The target was a DUF6922 domain-containing protein.

Target sequence: MAGSSYHGIAMTEQIESKVRNDMKLPEFLFPLFWEYYPETIDIVKHAGPIMDRIMERGSWASMLWLRRTYSKDQLVSFLEKRGNRILPSRELNYWALISGIPPEKRQKWLEKARGRHHVWRGRHSH

Starting binder sequence: QHPEDYPSPEEQRSFLEEGQRVFANGADPAEVLEIAEDFLSLDREIMSPELRRETREFLARLRAAA

Modelled complex:
Amino acid sequence: MAGSSYHGIAMTEQIESKVRNDMKLPEFLFPLFWEYYPETIDIVKHAGPIMDRIMERGSWASMLWLRRTYSKDQLVSFLEKRGNRILPSRELNYWALISGIPPEKRQKWLEKARGRHHVWRGRHSH
Amino acid sequence: QHPEDYPSPEEQRSFLEEGQRVFANGADPAEVLEIAEDFLSLDREIMSPELRRETREFLARLRAAA
């Protein structure tokens, strides 16, 4: 996506208070969101991108925060709408299991995830 | 089987060690326990006996602290 480019005109917005603390992304997560101004991320509005990035790349601390912040229904909804189409098979296997996705559906998702990987000949395509 | 669906043995150990560090650094034992139980549930059959034992010991410490 060409939109990965940094927007350099927002240098002074790093100290804004437009987003309340209870809706702001915690600072320890900022490195996962280098493509954005992390202080402007709203955990309600941007829930989808947050779940995507943490499920793909999160540490224990980020996983604890994610499970505390979003309901099981929100995790399931993300997986059914997007996660099963974009997550690598290892991460999809884990998150589908803990979210309670039925084993047959999980296996079907994994088959497709492995097929995507082979078609792209590795991880270089994204 | 499809090994790409699972972490490697090195990744499994690294994951356990990170969980132990997170617990030692003061994370809520009940929350850590949930993640650790899910990890064991998914990976039990592919874990070495030694790693499985260490994971069960960690779970026991978490349960005692929770």

All structures and binding outcomes described here were computed predictions, not experimental measurements.

The first variant was P7Y/I35Y/S41W. In the binder's N-terminal loop, P7 rested against target R90; on its second helix, I35 nestled among target W60, M63, L64 and R67, and S41 grazed target L97. The calculation strongly disfavored this combination and gave no reliable binding mode. Three larger, aromatic side chains may have overcrowded the interface.

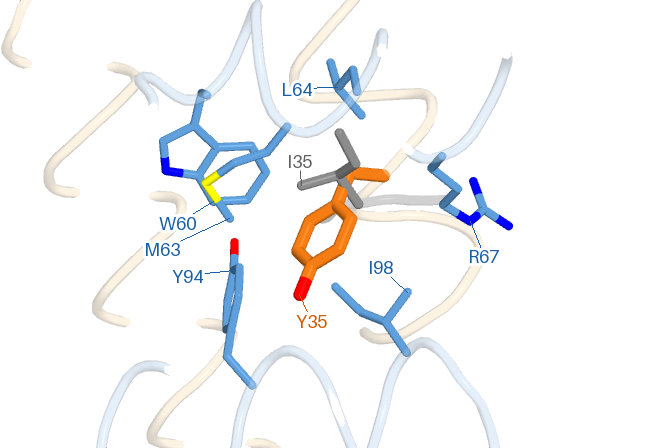
I35Y near target W60, M63, L64 and R67, with the old side chain gray, the new one orange and target residues blue. Here and below, any dashes link polar atoms that lie close in one sampled model; the text follows the consensus of the predictions, so the two can differ.

G19N/E34N/D38G altered a first-helix glycine that brushed target W60 and two second-helix acids that formed salt bridges with target R67, D38 also contacting target I98. It was predicted to weaken binding. N19 hydrogen-bonded to target W60 and N34 to target R67, but both salt bridges disappeared, as did the hydrogen bonds from binder F15 and E18 to W60. The new neutral contacts probably could not repay those losses.

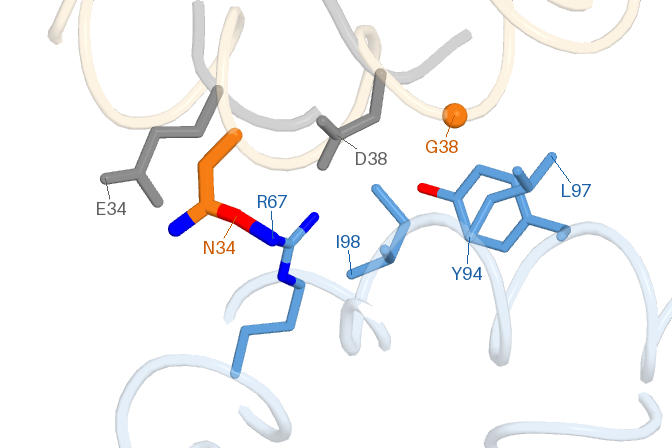
D38G and E34N beside target R67, Y94, L97 and I98.

E4K/Y6H/E11D came next. E4 made a backbone hydrogen bond with target S89 and lay against target R114, Y6 skimmed target R90 and N93, and first-helix E11 formed a salt bridge with that same R90. The variant was predicted to destabilize the complex greatly. It could not be placed with confidence, perhaps because a lysine suited this arginine-rich surface poorly.

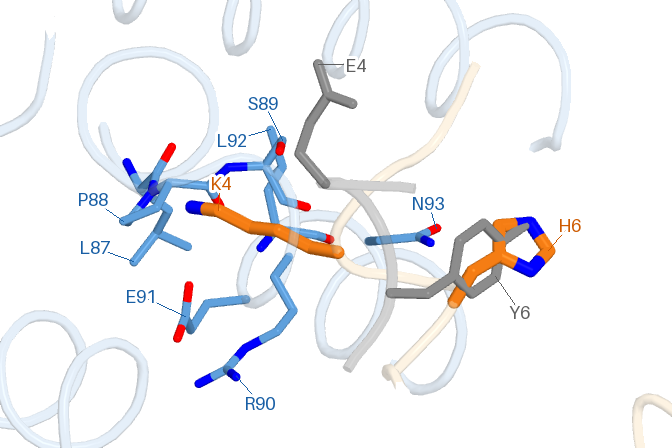
E4K and Y6H, overlaid on the earlier design's pose, near target S89, R90 and N93.

F15Y/I35T/L42I changed I35 and two other hydrophobic residues: first-helix F15, against target W60 and M63, and second-helix L42, against target N93, Y94 and L97. The calculation disfavored it. T35 hydrogen-bonded to target R67 but packed only against target W60, Y15 kept just its backbone hydrogen bond to that tryptophan, and I42 lost target N93. Thinner packing was the likely cost.

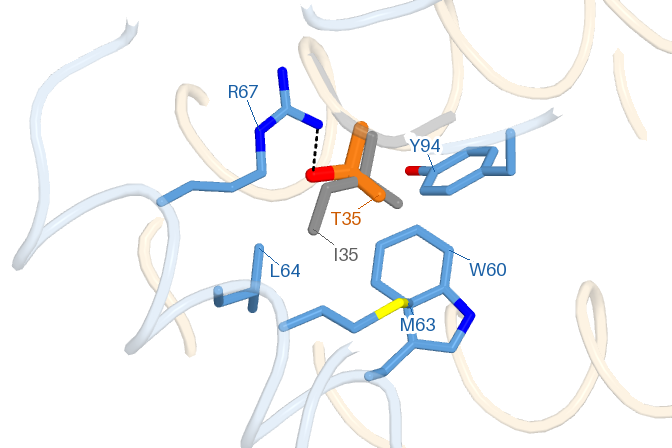
I35T among target W60, M63, L64 and R67.

In D5L/Y6Q/E18M, the lightly engaged Y6 changed along with two acids. D5 hydrogen-bonded to target S89 and N93 and paired with target R114, while first-helix E18 lay against target S59 and W60 and hydrogen-bonded to the latter's backbone. Predicted binding was much weaker. No dependable pose emerged, plausibly because nonpolar side chains could not replace the carboxylates' bonds.

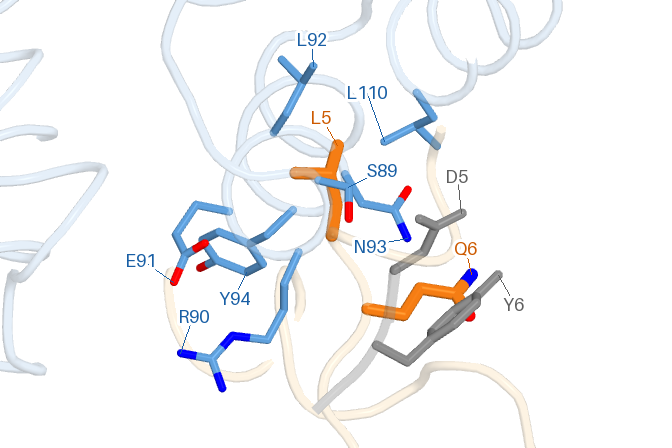
D5L and Y6Q, superimposed on the earlier design's pose, near target S89, R90, N93 and L110.

F15P/I35S/A36V replaced two residues that packed against target W60 and M63, plus second-helix A36, which only just reached that tryptophan. This set was heavily disfavored by the calculation, and its placement was uncertain. Proline may have distorted the first helix, while serine offered little packing surface.

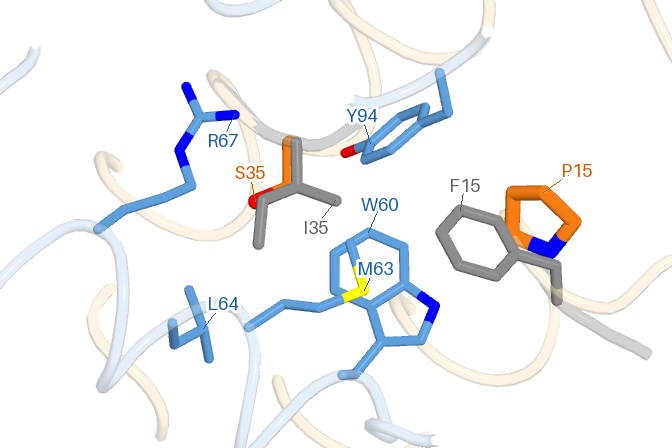
I35S and F15P, laid onto the earlier design's pose, near target W60, M63 and L64.

Y6F/E18L/S41A combined edits at two marginal contacts, Y6 and S41, with replacement of the glutamate bonded to the backbone of target W60. A large destabilization of the complex was predicted, with no convincing arrangement of the partners. Loss of the E18 hydrogen bond was a plausible cause, though this variant did not isolate it.

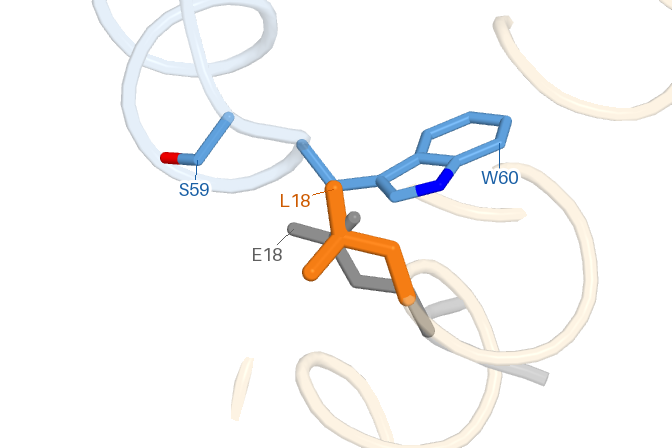
E18L beside target S59 and W60.

I35Q, still made on the starting design, changed only the isoleucine lying among target W60, M63, L64 and R67. It was predicted to strengthen binding and became the running best. Q35 retained most of the packing and added hydrogen bonds to the backbone of target W60 and L64, while binder A36 settled against W60. Glutamine apparently had the length to fill the site and an amide to satisfy its polar groups.

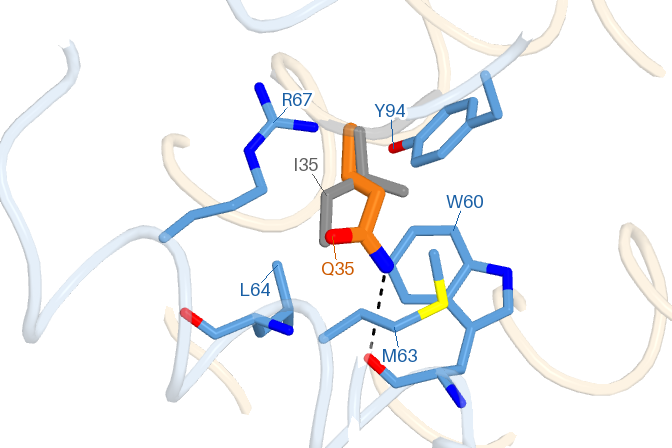
I35Q among target W60, M63, L64 and R67.

With Q35 carried forward, Y6Q replaced the loop tyrosine that skimmed target R90 and N93. The calculation disfavored the edit. Q6 touched the same residues just as lightly, but binder L42 lost contact with target N93, so the ring may have helped position its neighbors.

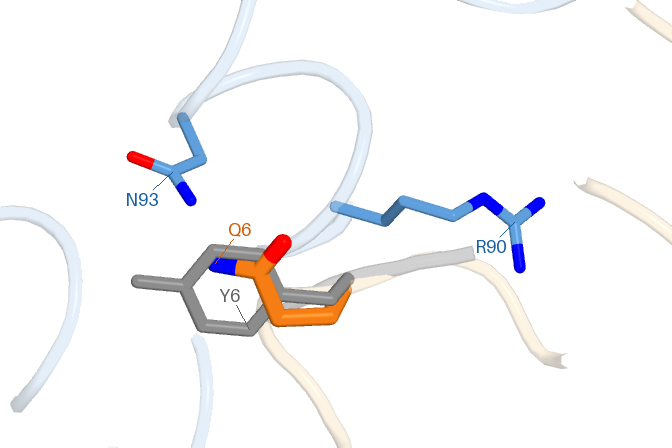
Y6Q near target R90 and N93.

N25A trimmed a first-helix residue that had no persistent contact with the target. Predicted binding was essentially unchanged, and the edit was not kept. Alanine also stayed clear of the target, consistent with a position outside the interface.

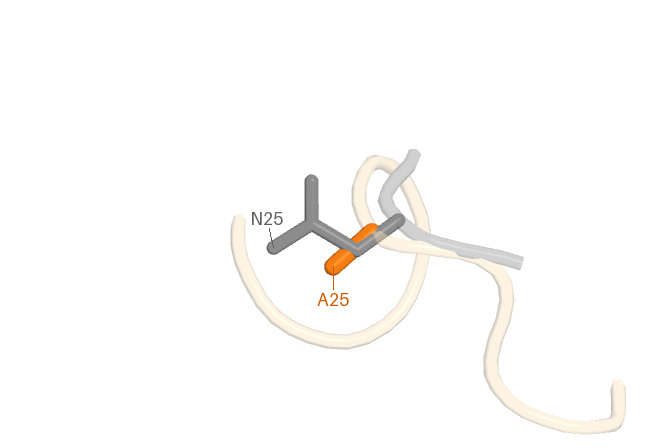
N25A, with no target residue near enough to be drawn.

Q35Y put an aromatic ring in place of the glutamine bonded to the backbone of target W60 and L64. It was predicted to weaken binding sharply. Y35 packed widely, reaching target Y94, but made neither hydrogen bond, and binder V22 and L42 lost target W60 and N93, respectively. The ring probably displaced its surroundings as well as sacrificing the polar contacts.

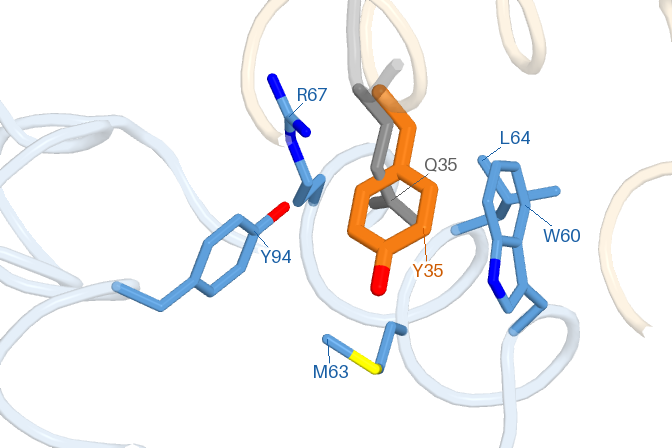
Q35Y among target W60, M63, L64, R67 and Y94.

E34Q neutralized one of the acids paired with target R67. The calculation was indifferent, and the running best stood. Q34 scarcely reached the arginine, and binder F39 lost contact with target Y94. This salt bridge seemed dispensable, perhaps because binder D38 could still pair with target R67.

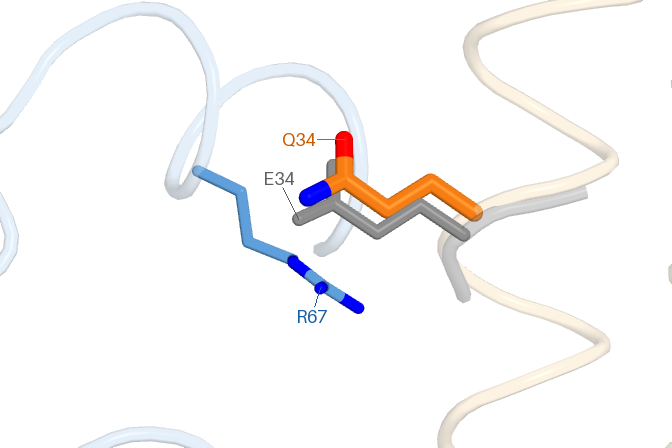
E34Q beside target R67.

E4L replaced the loop glutamate that contacted target S89 and R114. The complex was predicted to be far less stable, and no trustworthy pose was found. Since the hydrogen bond to S89 had involved backbone, the loss of negative charge near target R114 may have mattered more.

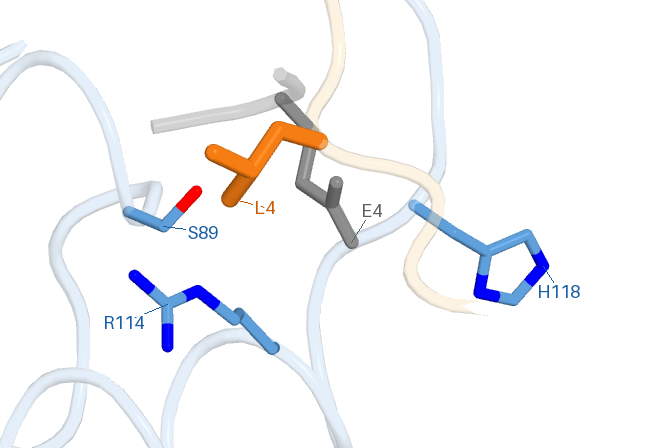
E4L near target S89, R114 and H118.

E18I removed, on its own, the carboxylate bonded to the backbone of target W60. The calculation strongly disfavored it and left the binding mode unresolved. Like methionine and leucine earlier, isoleucine had no comparable hydrogen-bond acceptor, suggesting that this bond anchored the first helix.

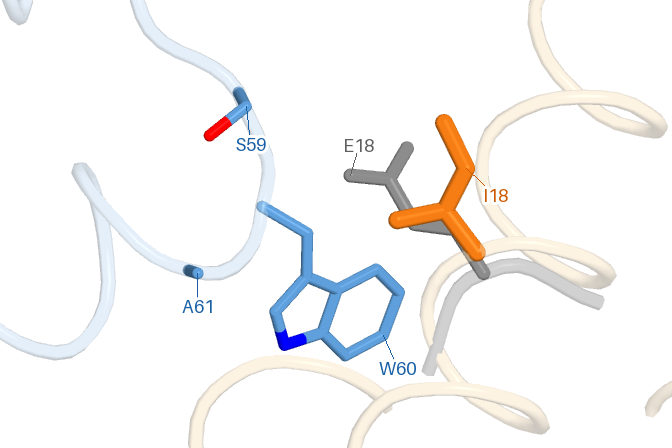
E18I beside target S59, W60 and A61.

F15Y added a hydroxyl to the ring lying against target W60 and M63. Computed binding hardly moved, and F15 was retained. Y15 preserved the backbone hydrogen bond to target W60 but lost the packing, as did binder A36. The contacts did not explain why this cost so little.

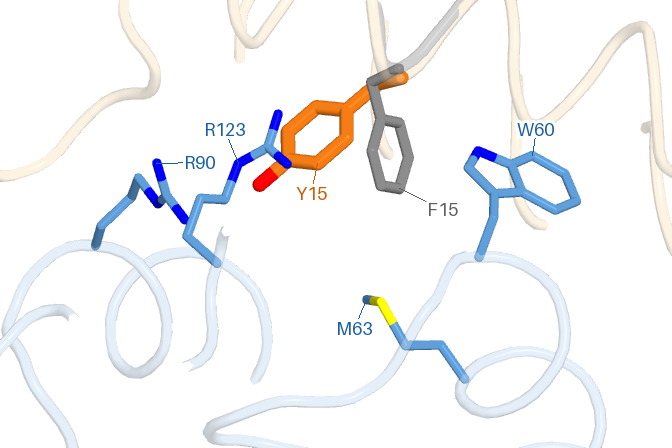
F15Y near target W60, M63, R90 and R123.

P7L/L42V/D43Y changed the proline against target R90, the leucine against target N93, Y94 and L97, and a second-helix aspartate with no lasting target contact. It was predicted to stabilize the complex greatly, and all three edits joined the running best. L7 still met target R90, V42 kept target Y94 and L97, and Y43 brushed Y94. Elsewhere, binder D5 gained packing against target N93, while a few other contacts loosened. These modest shifts did not account for so large a gain, and no single edit could be credited.

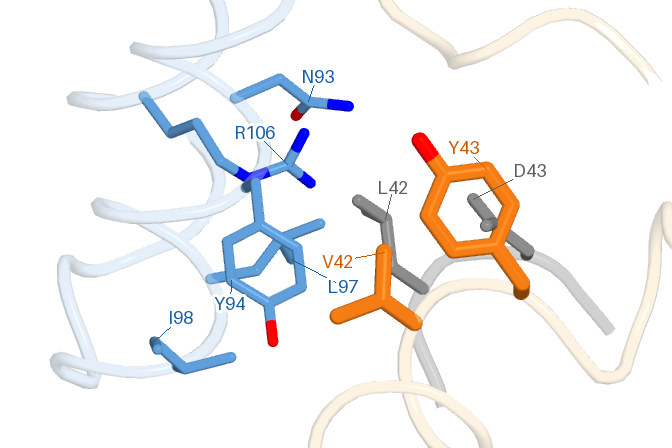
L42V and D43Y near target N93, Y94, L97 and I98.

H2W/E11K/V32T altered a loop histidine against target R114, the glutamate paired with target R90, and a second-helix valine now only grazing target W60 and L64. The calculation neither favored nor disfavored it, so it was not adopted. W2 stayed against target R114, K11 brought a like charge near target R90, and T32 and binder F58 packed against target W60. The added packing may have offset repulsion, or the salt bridge may have contributed little.

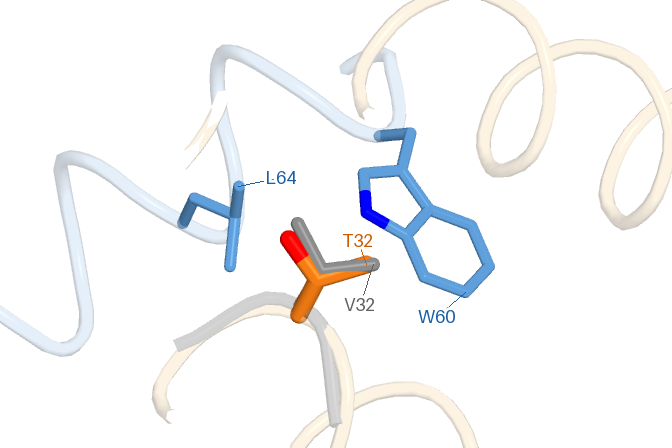
V32T beside target W60 and L64.

Y6W/E34K/Y43F exchanged two tyrosines, lightly touching target R90 and N93 and target Y94, respectively, and reversed a charge paired with target R67. Predicted stability stayed about level, leaving the running best in place. W6 packed against target L97 and F43 against target Y94, but K34 faced the positive R67, binder E18 lost target S59, and binder Q35 lost its hydrogen bond to target L64. Gains and losses possibly cancelled.

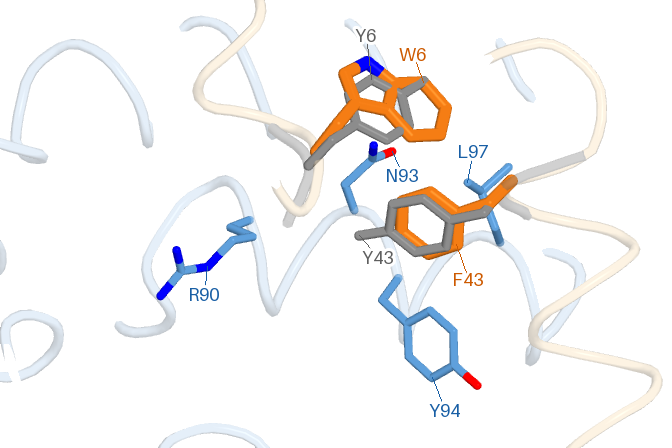
Y6W and Y43F near target R90, N93, Y94 and L97.

E11D shortened the acid that formed a salt bridge with target R90. It made no appreciable difference to predicted binding and was not kept. D11 hardly reached the arginine, which, together with the tolerance of the lysine-containing variant, suggested that this bridge mattered little in the running best.

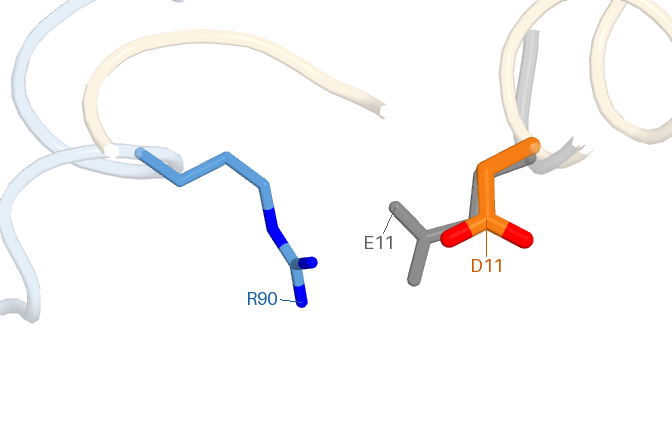
E11D beside target R90.

The best design overall was P7L/I35Q/L42V/D43Y, which had a confidently modelled interface and was strongly favored over the start by the calculation.

Final binder sequence: QHPEDYLSPEEQRSFLEEGQRVFANGADPAEVLEQAEDFLSVYREIMSPELRRETREFLARLRAAA

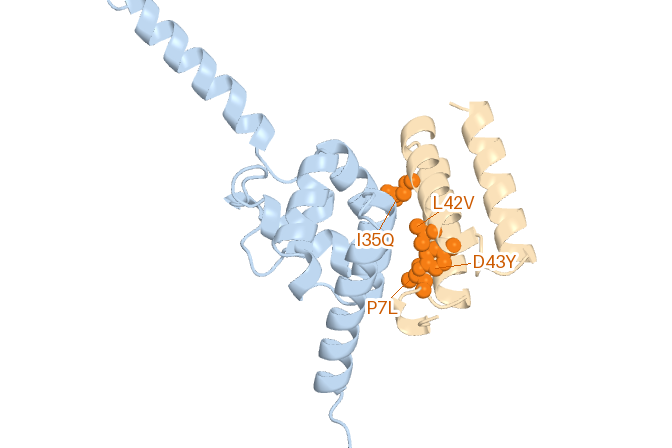
The whole final complex, with the target pale blue, the binder pale orange and side chains that differ from the start as orange spheres.

The predictions favored a binder that combined packing around target W60 with hydrogen bonds to the nearby target backbone. Glutamate at binder position 18 and glutamine at 35 supplied those bonds, while F15, V22 and A36 provided nonpolar surface. They also favored an acidic loop, with binder E4 and D5 facing target S89 and R114, and the combination of binder L7, V42 and Y43 near target R90, Y94 and L97. Binder E31 and D38 remained paired with target R68 and R67, respectively, although neither was edited alone, whereas the salt bridges of binder E11 and E34 could each be lost at little predicted cost. The changes to avoid, by these calculations, were hydrophobic replacements at binder positions 4 and 18, a bulky ring at 35 and glutamine in place of the aromatic residue at 6. Less certainly, because they appeared only alongside other edits, the same held for short side chains at 35 and for removal of the acids at 5 and 38.